# Editing a minibinder against a Bacteroidota thiol-disulfide isomerase

The target is a thiol-disulfide isomerase from Bacteroidota, possibly a single domain of it.

Target sequence: MKLLSIFFLSFFLSGNTWVLDINQAESVAKENHKYILINFSGSDWCGPCIRTHKEIFEKEAFENYADKNLVLVRADFPRLKKNQLPTEQLKKNNELAVKYNPEGDFPLTVLTDEDGKVIKEWKGFPNCSSEDFVKQVTDAIR

Starting binder sequence: LRETLEELRRAMRELRRQKARVRRAMAAGSSRRLRMMYETLQAPMVTVFELMVEVNYQRHQEALRNGGPPHQ

Co-folded model of the target and the binder:
């Protein structure tokens, strides 16, 4: 129920929202003067992708920074049948990857401005702490 | 994996052929063909990317069979 969801949101807003549509993300970024972070992942087969989410994106340092400064975009490519995305979503993910991940890197994390212009890329696990990752983002934006 | 790499090579050859078609269309000087050129390249580029995903997945599966996944 909406009222119950609103009440519990104050205690369960520890995770960030990952947008699935780049056009929506650009609109939100322009309206709120945020940068865009795009992550290409294989959530049910890519160990370094899973590690990146656990050690960087799910840590408080990144979550707090991203809530104020980033629009987060997820482009997932699951391989298990039970995790299969809707055909339209996979088409969006493929089209996004043709633009930003033409070499097929997994994971790939891409920082863009609000117009989708690339500022910085991380190929593979960033091999740093969540705090250090945030510093790399802030340094690249400066 | 070998079969998927062969499919990837074939897909890359097809992409090269489509790029050549785009190049010839540009030489013909039609402004309407600019949008057609982008649409022409989307399908073969997506095919190449999907095969790259499959190669990455198969390499991951191969690593599991040969000694379990690396932690890195």
């Amino acid at each position: 129920m909406k009222l119950l969801s609103i009440f519990f949101l104050s205690f369960f807003l520890s995770g960030n929202t990952w947008v699935l549509d780049i056009n929506q993300a650009e609109s939100v970024a322009k309206e709120n003067h945020k940068y865009i972070l795009i992550n290409f992942s294989g959530s049910d087969w890519c160990g370094p992708c899973i590690r990146t989410h656990k050690e960087i994106f799910e840590k408080e340092a990144f979550e707090n920074y991203a809530d104020k400064n980033l629009v987060l975009v997820r482009a997932d490519f699951p391989r298990l049948k039970k995790n299969q995305l809707p055909t339209e979503q996979l088409k969006k993910n493929n089209e996004l990857a043709v633009k930003y991940n033409p070499e097929g890197d997994f994971p790939l994390t891409v920082l863009t401005d609000e117009d989708g212009k690339v500022i910085k890329e991380w190929k593979g696990f960033p091999n740093c702490s969540s705090e250090d990752f945030v510093k790399q983002v802030t340094d690249a934006i400066r | 994996l070998r079969e998927t790499l062969e499919e990837l090579r074939r897909a890359m050859r097809e992409l090269r052929r489509q790029k050549a078609r785009v190049r010839r269309a540009m030489a013909a000087g039609s402004s309407r063909r600019l949008r057609m050129m982008y649409e022409t390249l989307q399908a073969p580029m997506v095919t190449v990317f999907e095969l790259m995903v499959e190669v990455n997945y198969q390499r991951h599966q191969e690593a599991l069979r040969n000694g379990g996944p690396p932690h890195q």

All structures and binding effects described here are predictions, and none is a measurement.

## Met52→Thr

Met52, in the binder's second helix, rests against the target's Glu103 and Gly104. The predicted outcome of Met52→Thr is a loss of affinity relative to the starting design, which remains the incumbent. The candidate has no reliable binding pose. Threonine is short and β-branched, so it probably cannot reach this target loop as methionine does.

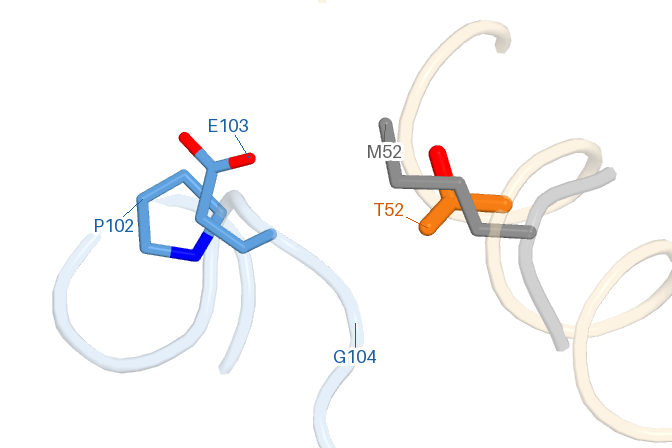
Met52→Thr near target Pro102, Glu103 and Gly104, with the old side chain gray, the new one orange and target residues blue. Throughout, dashed lines are the polar contacts of just the one model drawn; the text counts only contacts that most of the models share.

## Phe49→Tyr

Binder Phe49, also in helix 2, nestles among the target's Phe77, Ala97, Asn101, Gly104 and Phe106. As long as Phe49→Tyr is included, the binder is expected to fall far short of the incumbent. No dependable pose emerges. Tyrosine adds only a hydroxyl, which suggests that this largely nonpolar pocket lacks either room or a hydrogen-bond partner for it.

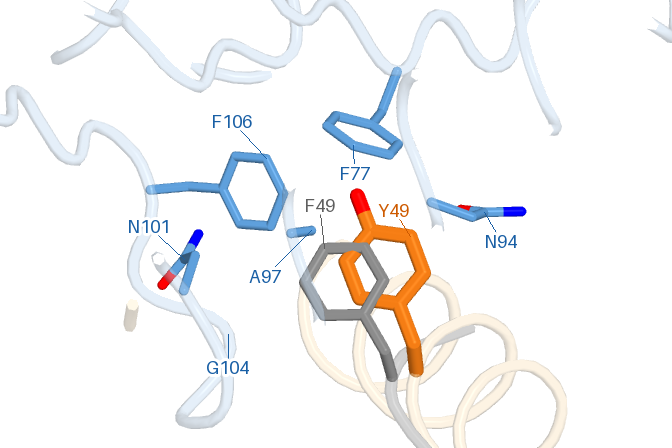
Phe49→Tyr, overlaid on the earlier pose, among target Phe77, Ala97, Asn101, Gly104 and Phe106.

## Gln42→Asp

Gln42, in the binder's helix 2, only grazes target Val98. Once Gln42→Asp is made, the binder is predicted to grip more loosely than the incumbent, and its placement becomes uncertain. So light a contact hardly explains the loss. Aspartate may be repelled by the target's nearby Glu95, and it is also a poorer helix former.

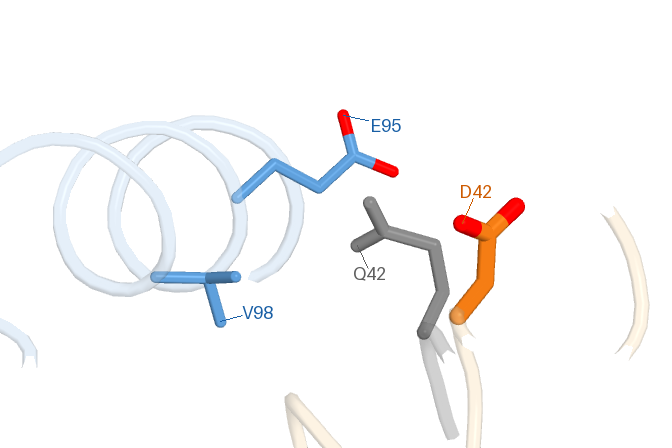
Gln42→Asp beside target Glu95 and Val98.

## Met45→Phe

The binder's Met45 lies against Val98, on a target helix. In the model, Met45→Phe appears to compromise binding, and the candidate finds no convincing pose. A rigid ring may fit poorly where a slender, flexible chain can adapt to the surface.

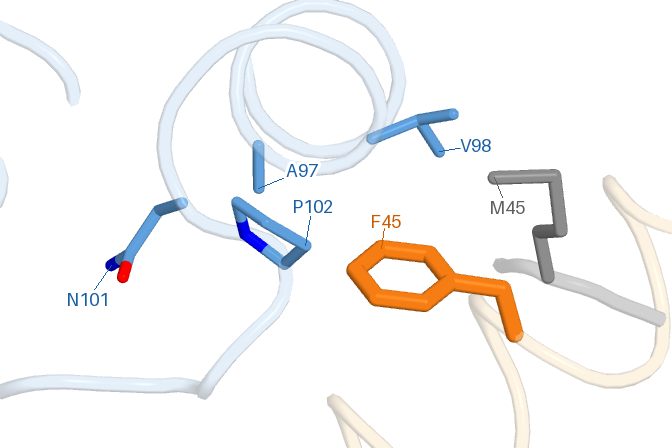
Met45→Phe near target Ala97, Val98, Asn101 and Pro102.

## Tyr57→His

Farther along helix 2, binder Tyr57 contacts the target's Trp45 and Arg79. The computed effect of Tyr57→His on binding is strongly unfavorable, with no trustworthy pose. Tyrosine offers a broad aromatic face to both tryptophan and arginine, and the smaller, more polar histidine ring probably cannot serve the two as well.

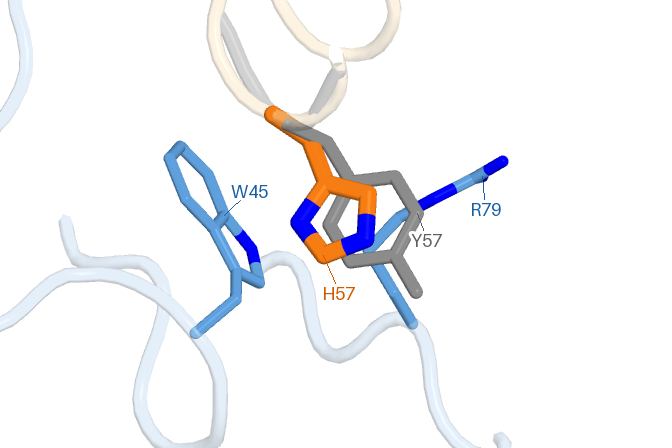
Tyr57→His, overlaid on the earlier pose, with target Trp45 and Arg79.

## Glu54→Met

Glu54, in the binder's helix 2, forms a salt bridge with target Arg79. The predicted verdict on Glu54→Met is a large loss, and the pose is unresolved. Methionine cannot form that bridge and puts a nonpolar group beside a charged one. Either change could contribute, and this candidate does not separate them.

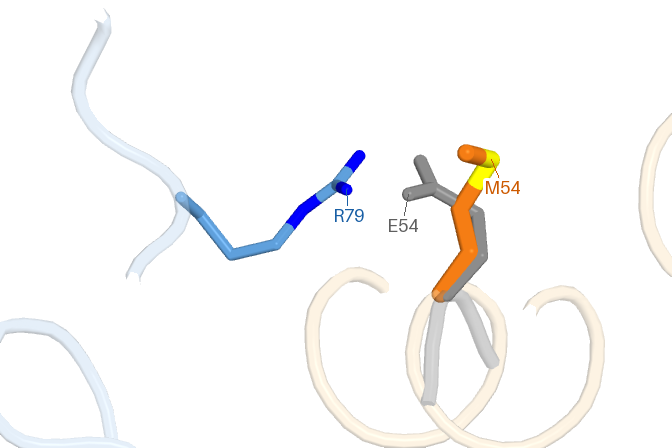
Glu54→Met, overlaid on the earlier pose, beside target Arg79.

## Met45→Gln

This edit returns to binder Met45 and its contact with target Val98. The predicted outcome of Met45→Gln is essentially unchanged affinity, so the incumbent stays. Glutamine keeps the Val98 contact, while binder Gln42 now touches and hydrogen-bonds to target Glu95. Taken with the phenylalanine result, this suggests that a flexible, unbranched shape matters more here than hydrophobicity.

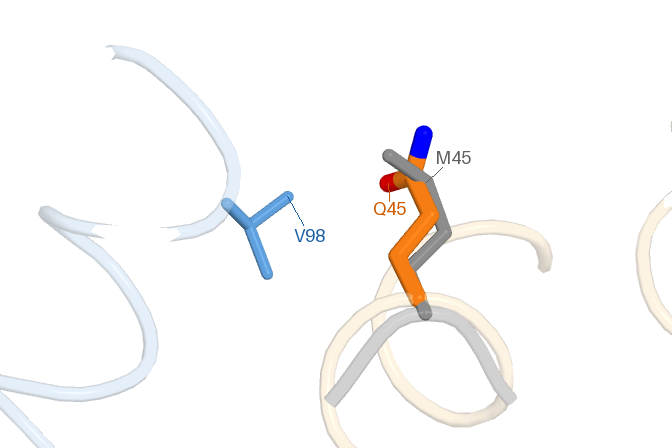
Met45→Gln beside target Val98.

## Tyr57→Leu

Binder Tyr57, which lies against target Trp45 and Arg79, now gives way to an aliphatic residue. With Tyr57→Leu included, the binder is expected to underperform the incumbent by a wide margin. It has no credible pose. Since neither leucine nor histidine substitutes, the site seems to need tyrosine's reach and large ring, and possibly its hydroxyl.

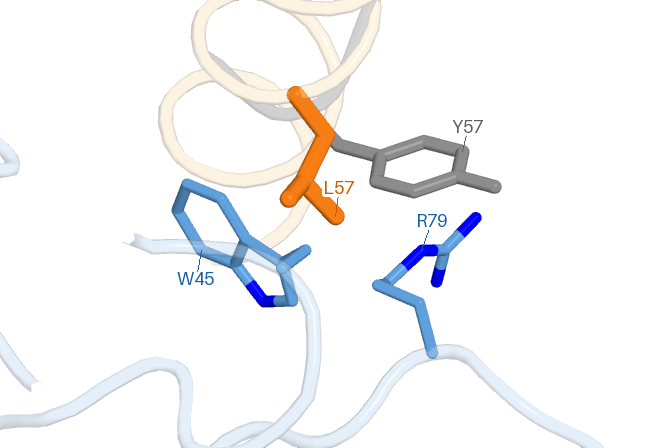
Tyr57→Leu, overlaid on the earlier pose, with target Trp45 and Arg79.

## Pro44→Lys

Pro44 sits within the binder's helix 2 and makes no lasting contact with the target. Once Pro44→Lys is made, the binder is predicted to grip more tightly, and this candidate becomes the incumbent. Lysine makes no lasting contact either, so the benefit is probably indirect. Proline lacks the backbone NH needed for helical hydrogen bonding, and replacing it may steady the helix that presents binder Met45 and Phe49.

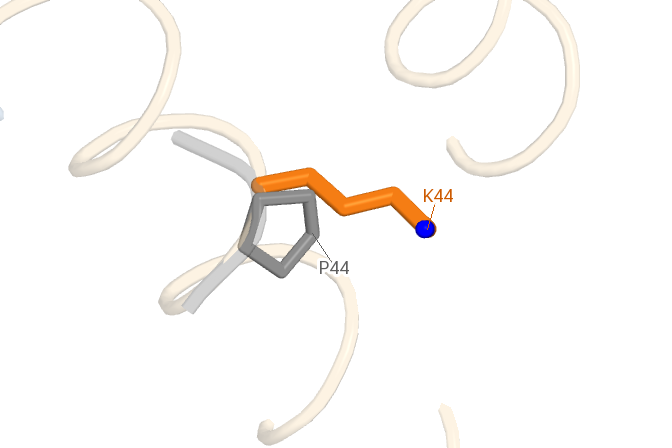
Pro44→Lys, with no target residue near enough to draw.

## His60→Phe

Binder His60, in helix 2, leans on target Trp45 and hydrogen-bonds to its backbone. In the model, His60→Phe appears to boost binding, and it joins Lys44 in the incumbent. Phenylalanine gives up the hydrogen bond but contacts the target's Trp45, Cys46 and Pro48. Broader coverage of this nonpolar patch probably outweighs the lost polar interaction.

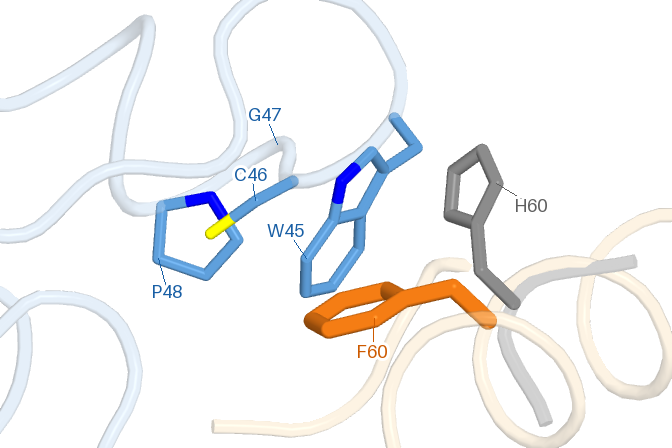
His60→Phe against target Trp45, Cys46, Gly47 and Pro48.

## Asn66→Gln

Asn66, late in the binder's helix 2, has no persistent partner on the target. The computed effect of Asn66→Gln is negligible, and the edit is not kept. Glutamine also stays clear of the target, so a similar amide presumably changes little.

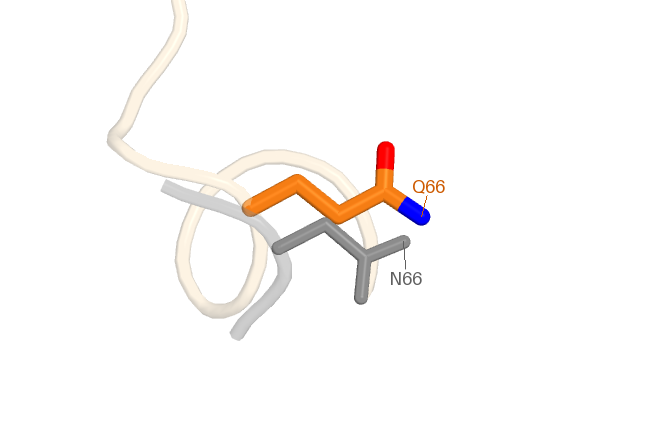
Asn66→Gln, with no target residue close by.

## Ala11→Ile

Ala11 lies in the binder's first helix, without a stable target contact. The predicted verdict on Ala11→Ile is a large gain, and the incumbent now carries Ile11, Lys44 and Phe60. Isoleucine itself has no stable target contact, but binder Arg9 now packs against target Glu103, forms a salt bridge with it and hydrogen-bonds to its backbone. The larger hydrophobic side chain may improve packing within the binder, settling helix 1 where Arg9 can reach that acidic loop.

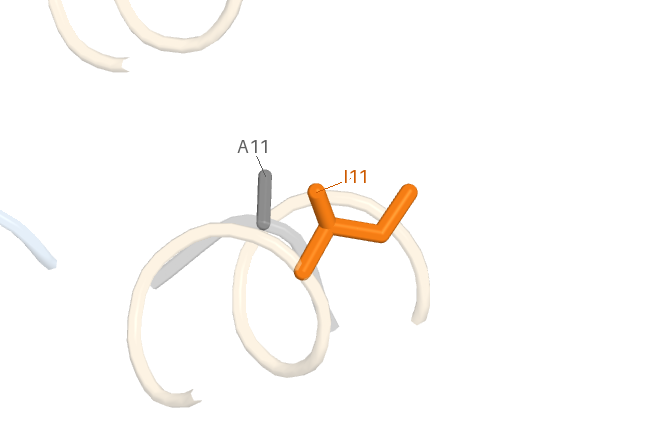
Ala11→Ile, with the old binder overlaid on the new pose and no target residue near enough to draw.

## Glu50→Pro

Glu50, in the binder's helix 2, hydrogen-bonds to target Asn94. The predicted outcome of Glu50→Pro is no real change in affinity, and the incumbent stands. Proline simply rests against Asn94. Binder Val46 shifts from target Asn94 to Glu95, and binder Met52 loses a contact with target Pro102. The hydrogen bond seems dispensable, though the contacts do not explain why a helix-disrupting proline is tolerated here.

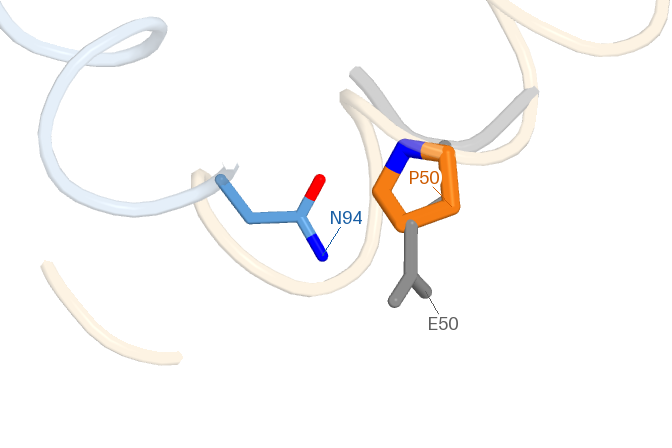
Glu50→Pro beside target Asn94.

## Phe60→Trp

The incumbent's Phe60 covers target Trp45, Cys46 and Pro48. With Phe60→Trp included, the binder is expected to track the incumbent closely, so phenylalanine stays. Tryptophan retains Trp45 and Pro48 but exchanges Cys46 for Gly47, and binder Glu50 adds packing against target Asn94. Either large aromatic side chain apparently covers the patch adequately.

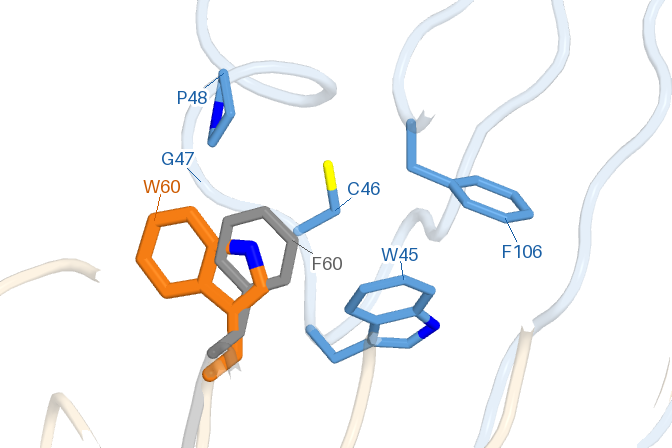
Phe60→Trp near target Trp45, Cys46, Gly47, Pro48 and Phe106.

## Glu50→Arg

This edit reverses the charge of binder Glu50, the hydrogen-bond partner of target Asn94. Once Glu50→Arg is made, the predicted grip is about as tight as the incumbent's, and the edit is set aside. Arginine lies against Asn94 without the hydrogen bond. Glutamate, proline and arginine all fare alike, suggesting that this position demands little.

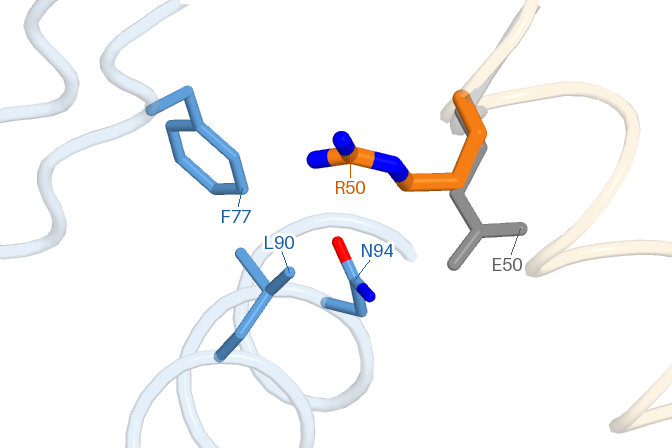
Glu50→Arg near target Phe77, Leu90 and Asn94.

## Glu54→Arg

Binder Glu54 still forms its salt bridge with target Arg79. In the model, Glu54→Arg appears to be neutral, and glutamate is retained. The edit brings two positive charges close together, while binder Pro69 gains a contact with target Pro48. The bridge therefore seems inessential in this incumbent. Methionine may have fared badly because the site prefers a polar residue, or because the starting design was less able to absorb a loss.

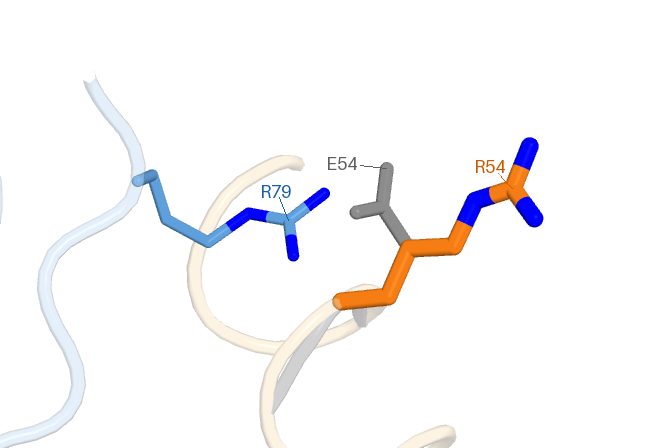
Glu54→Arg beside target Arg79.

## Lys19→Arg

Lys19, in the binder's helix 1, just brushes target Val98. The computed effect of Lys19→Arg is close to null, leaving the incumbent in place. Arginine makes the same faint contact, and binder Glu50 gains packing against target Asn94. The two long, positive side chains seem interchangeable at this edge.

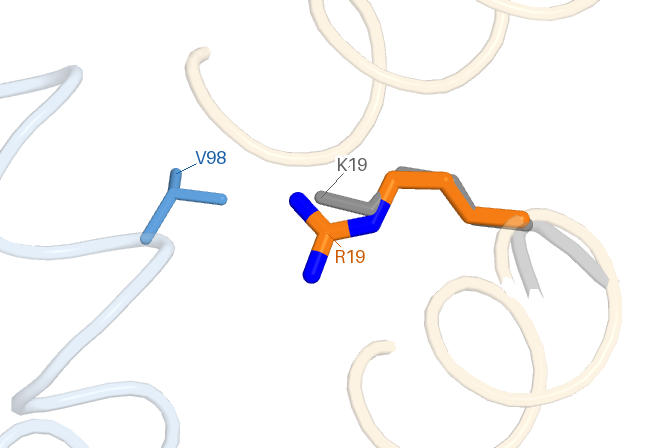
Lys19→Arg near target Val98.

## Arg16→Val

The binder's Arg16, also in helix 1, lies against target Pro102. The predicted verdict on Arg16→Val is neutral, and the edit is not carried forward. The shorter valine scarcely reaches Pro102, which suggests that this contact contributes little.

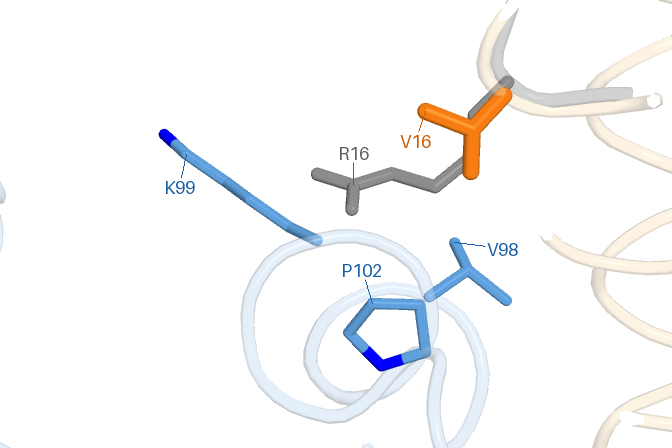
Arg16→Val near target Val98, Lys99 and Pro102.

## The resulting design

The best design carries Ala11→Ile + Pro44→Lys + His60→Phe. It is predicted to bind far better than the starting design, with a confidently modelled interface.

Final binder sequence: LRETLEELRRIMRELRRQKARVRRAMAAGSSRRLRMMYETLQAKMVTVFELMVEVNYQRFQEALRNGGPPHQ

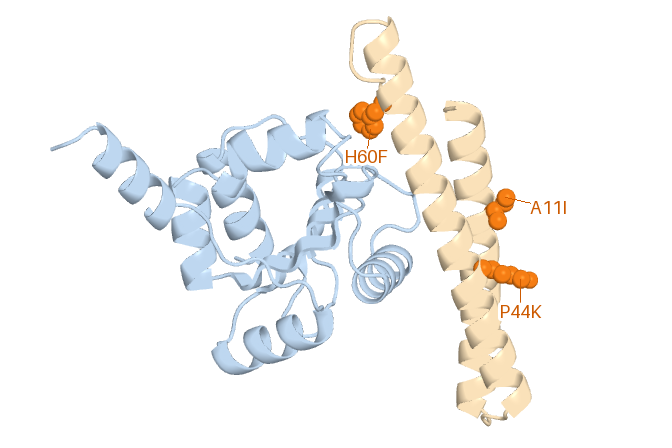
The whole final complex, with the target pale blue, the binder pale orange and the side chains that differ from the start as orange spheres.

## What this target wants from a binder

The predictions favor a helix that presents large, mostly nonpolar side chains along one face. Binder Phe49 occupies the pocket around target Phe77 and Phe106, and Met52 reaches the target loop from Pro102 to Gly104. Binder Tyr57 spans target Trp45 and Arg79, while phenylalanine or tryptophan at binder position 60 covers target Trp45 and Pro48. Binder position 45 suits a flexible methionine or glutamine against target Val98. The binder's Val46, Val53 and Asn56 complete this face, although no edit tests them.

The predictions also favor two residues that make no steady target contact and probably support the fold: isoleucine at binder position 11 and lysine in place of proline at 44. In the resulting design, binder Arg9 pairs with target Glu103 and Asp105, and binder Arg13 with Glu103, so positive charges appear to suit that loop.

Binder positions 16, 19, 50 and 66 tolerate the replacements tried, and position 54 accepts arginine as well as glutamate in the improved design. The edits to avoid, all modelled in the starting design, are aspartate at binder position 42, phenylalanine at 45 and threonine at 52, and above all tyrosine at 49, methionine at 54, and histidine or leucine at 57.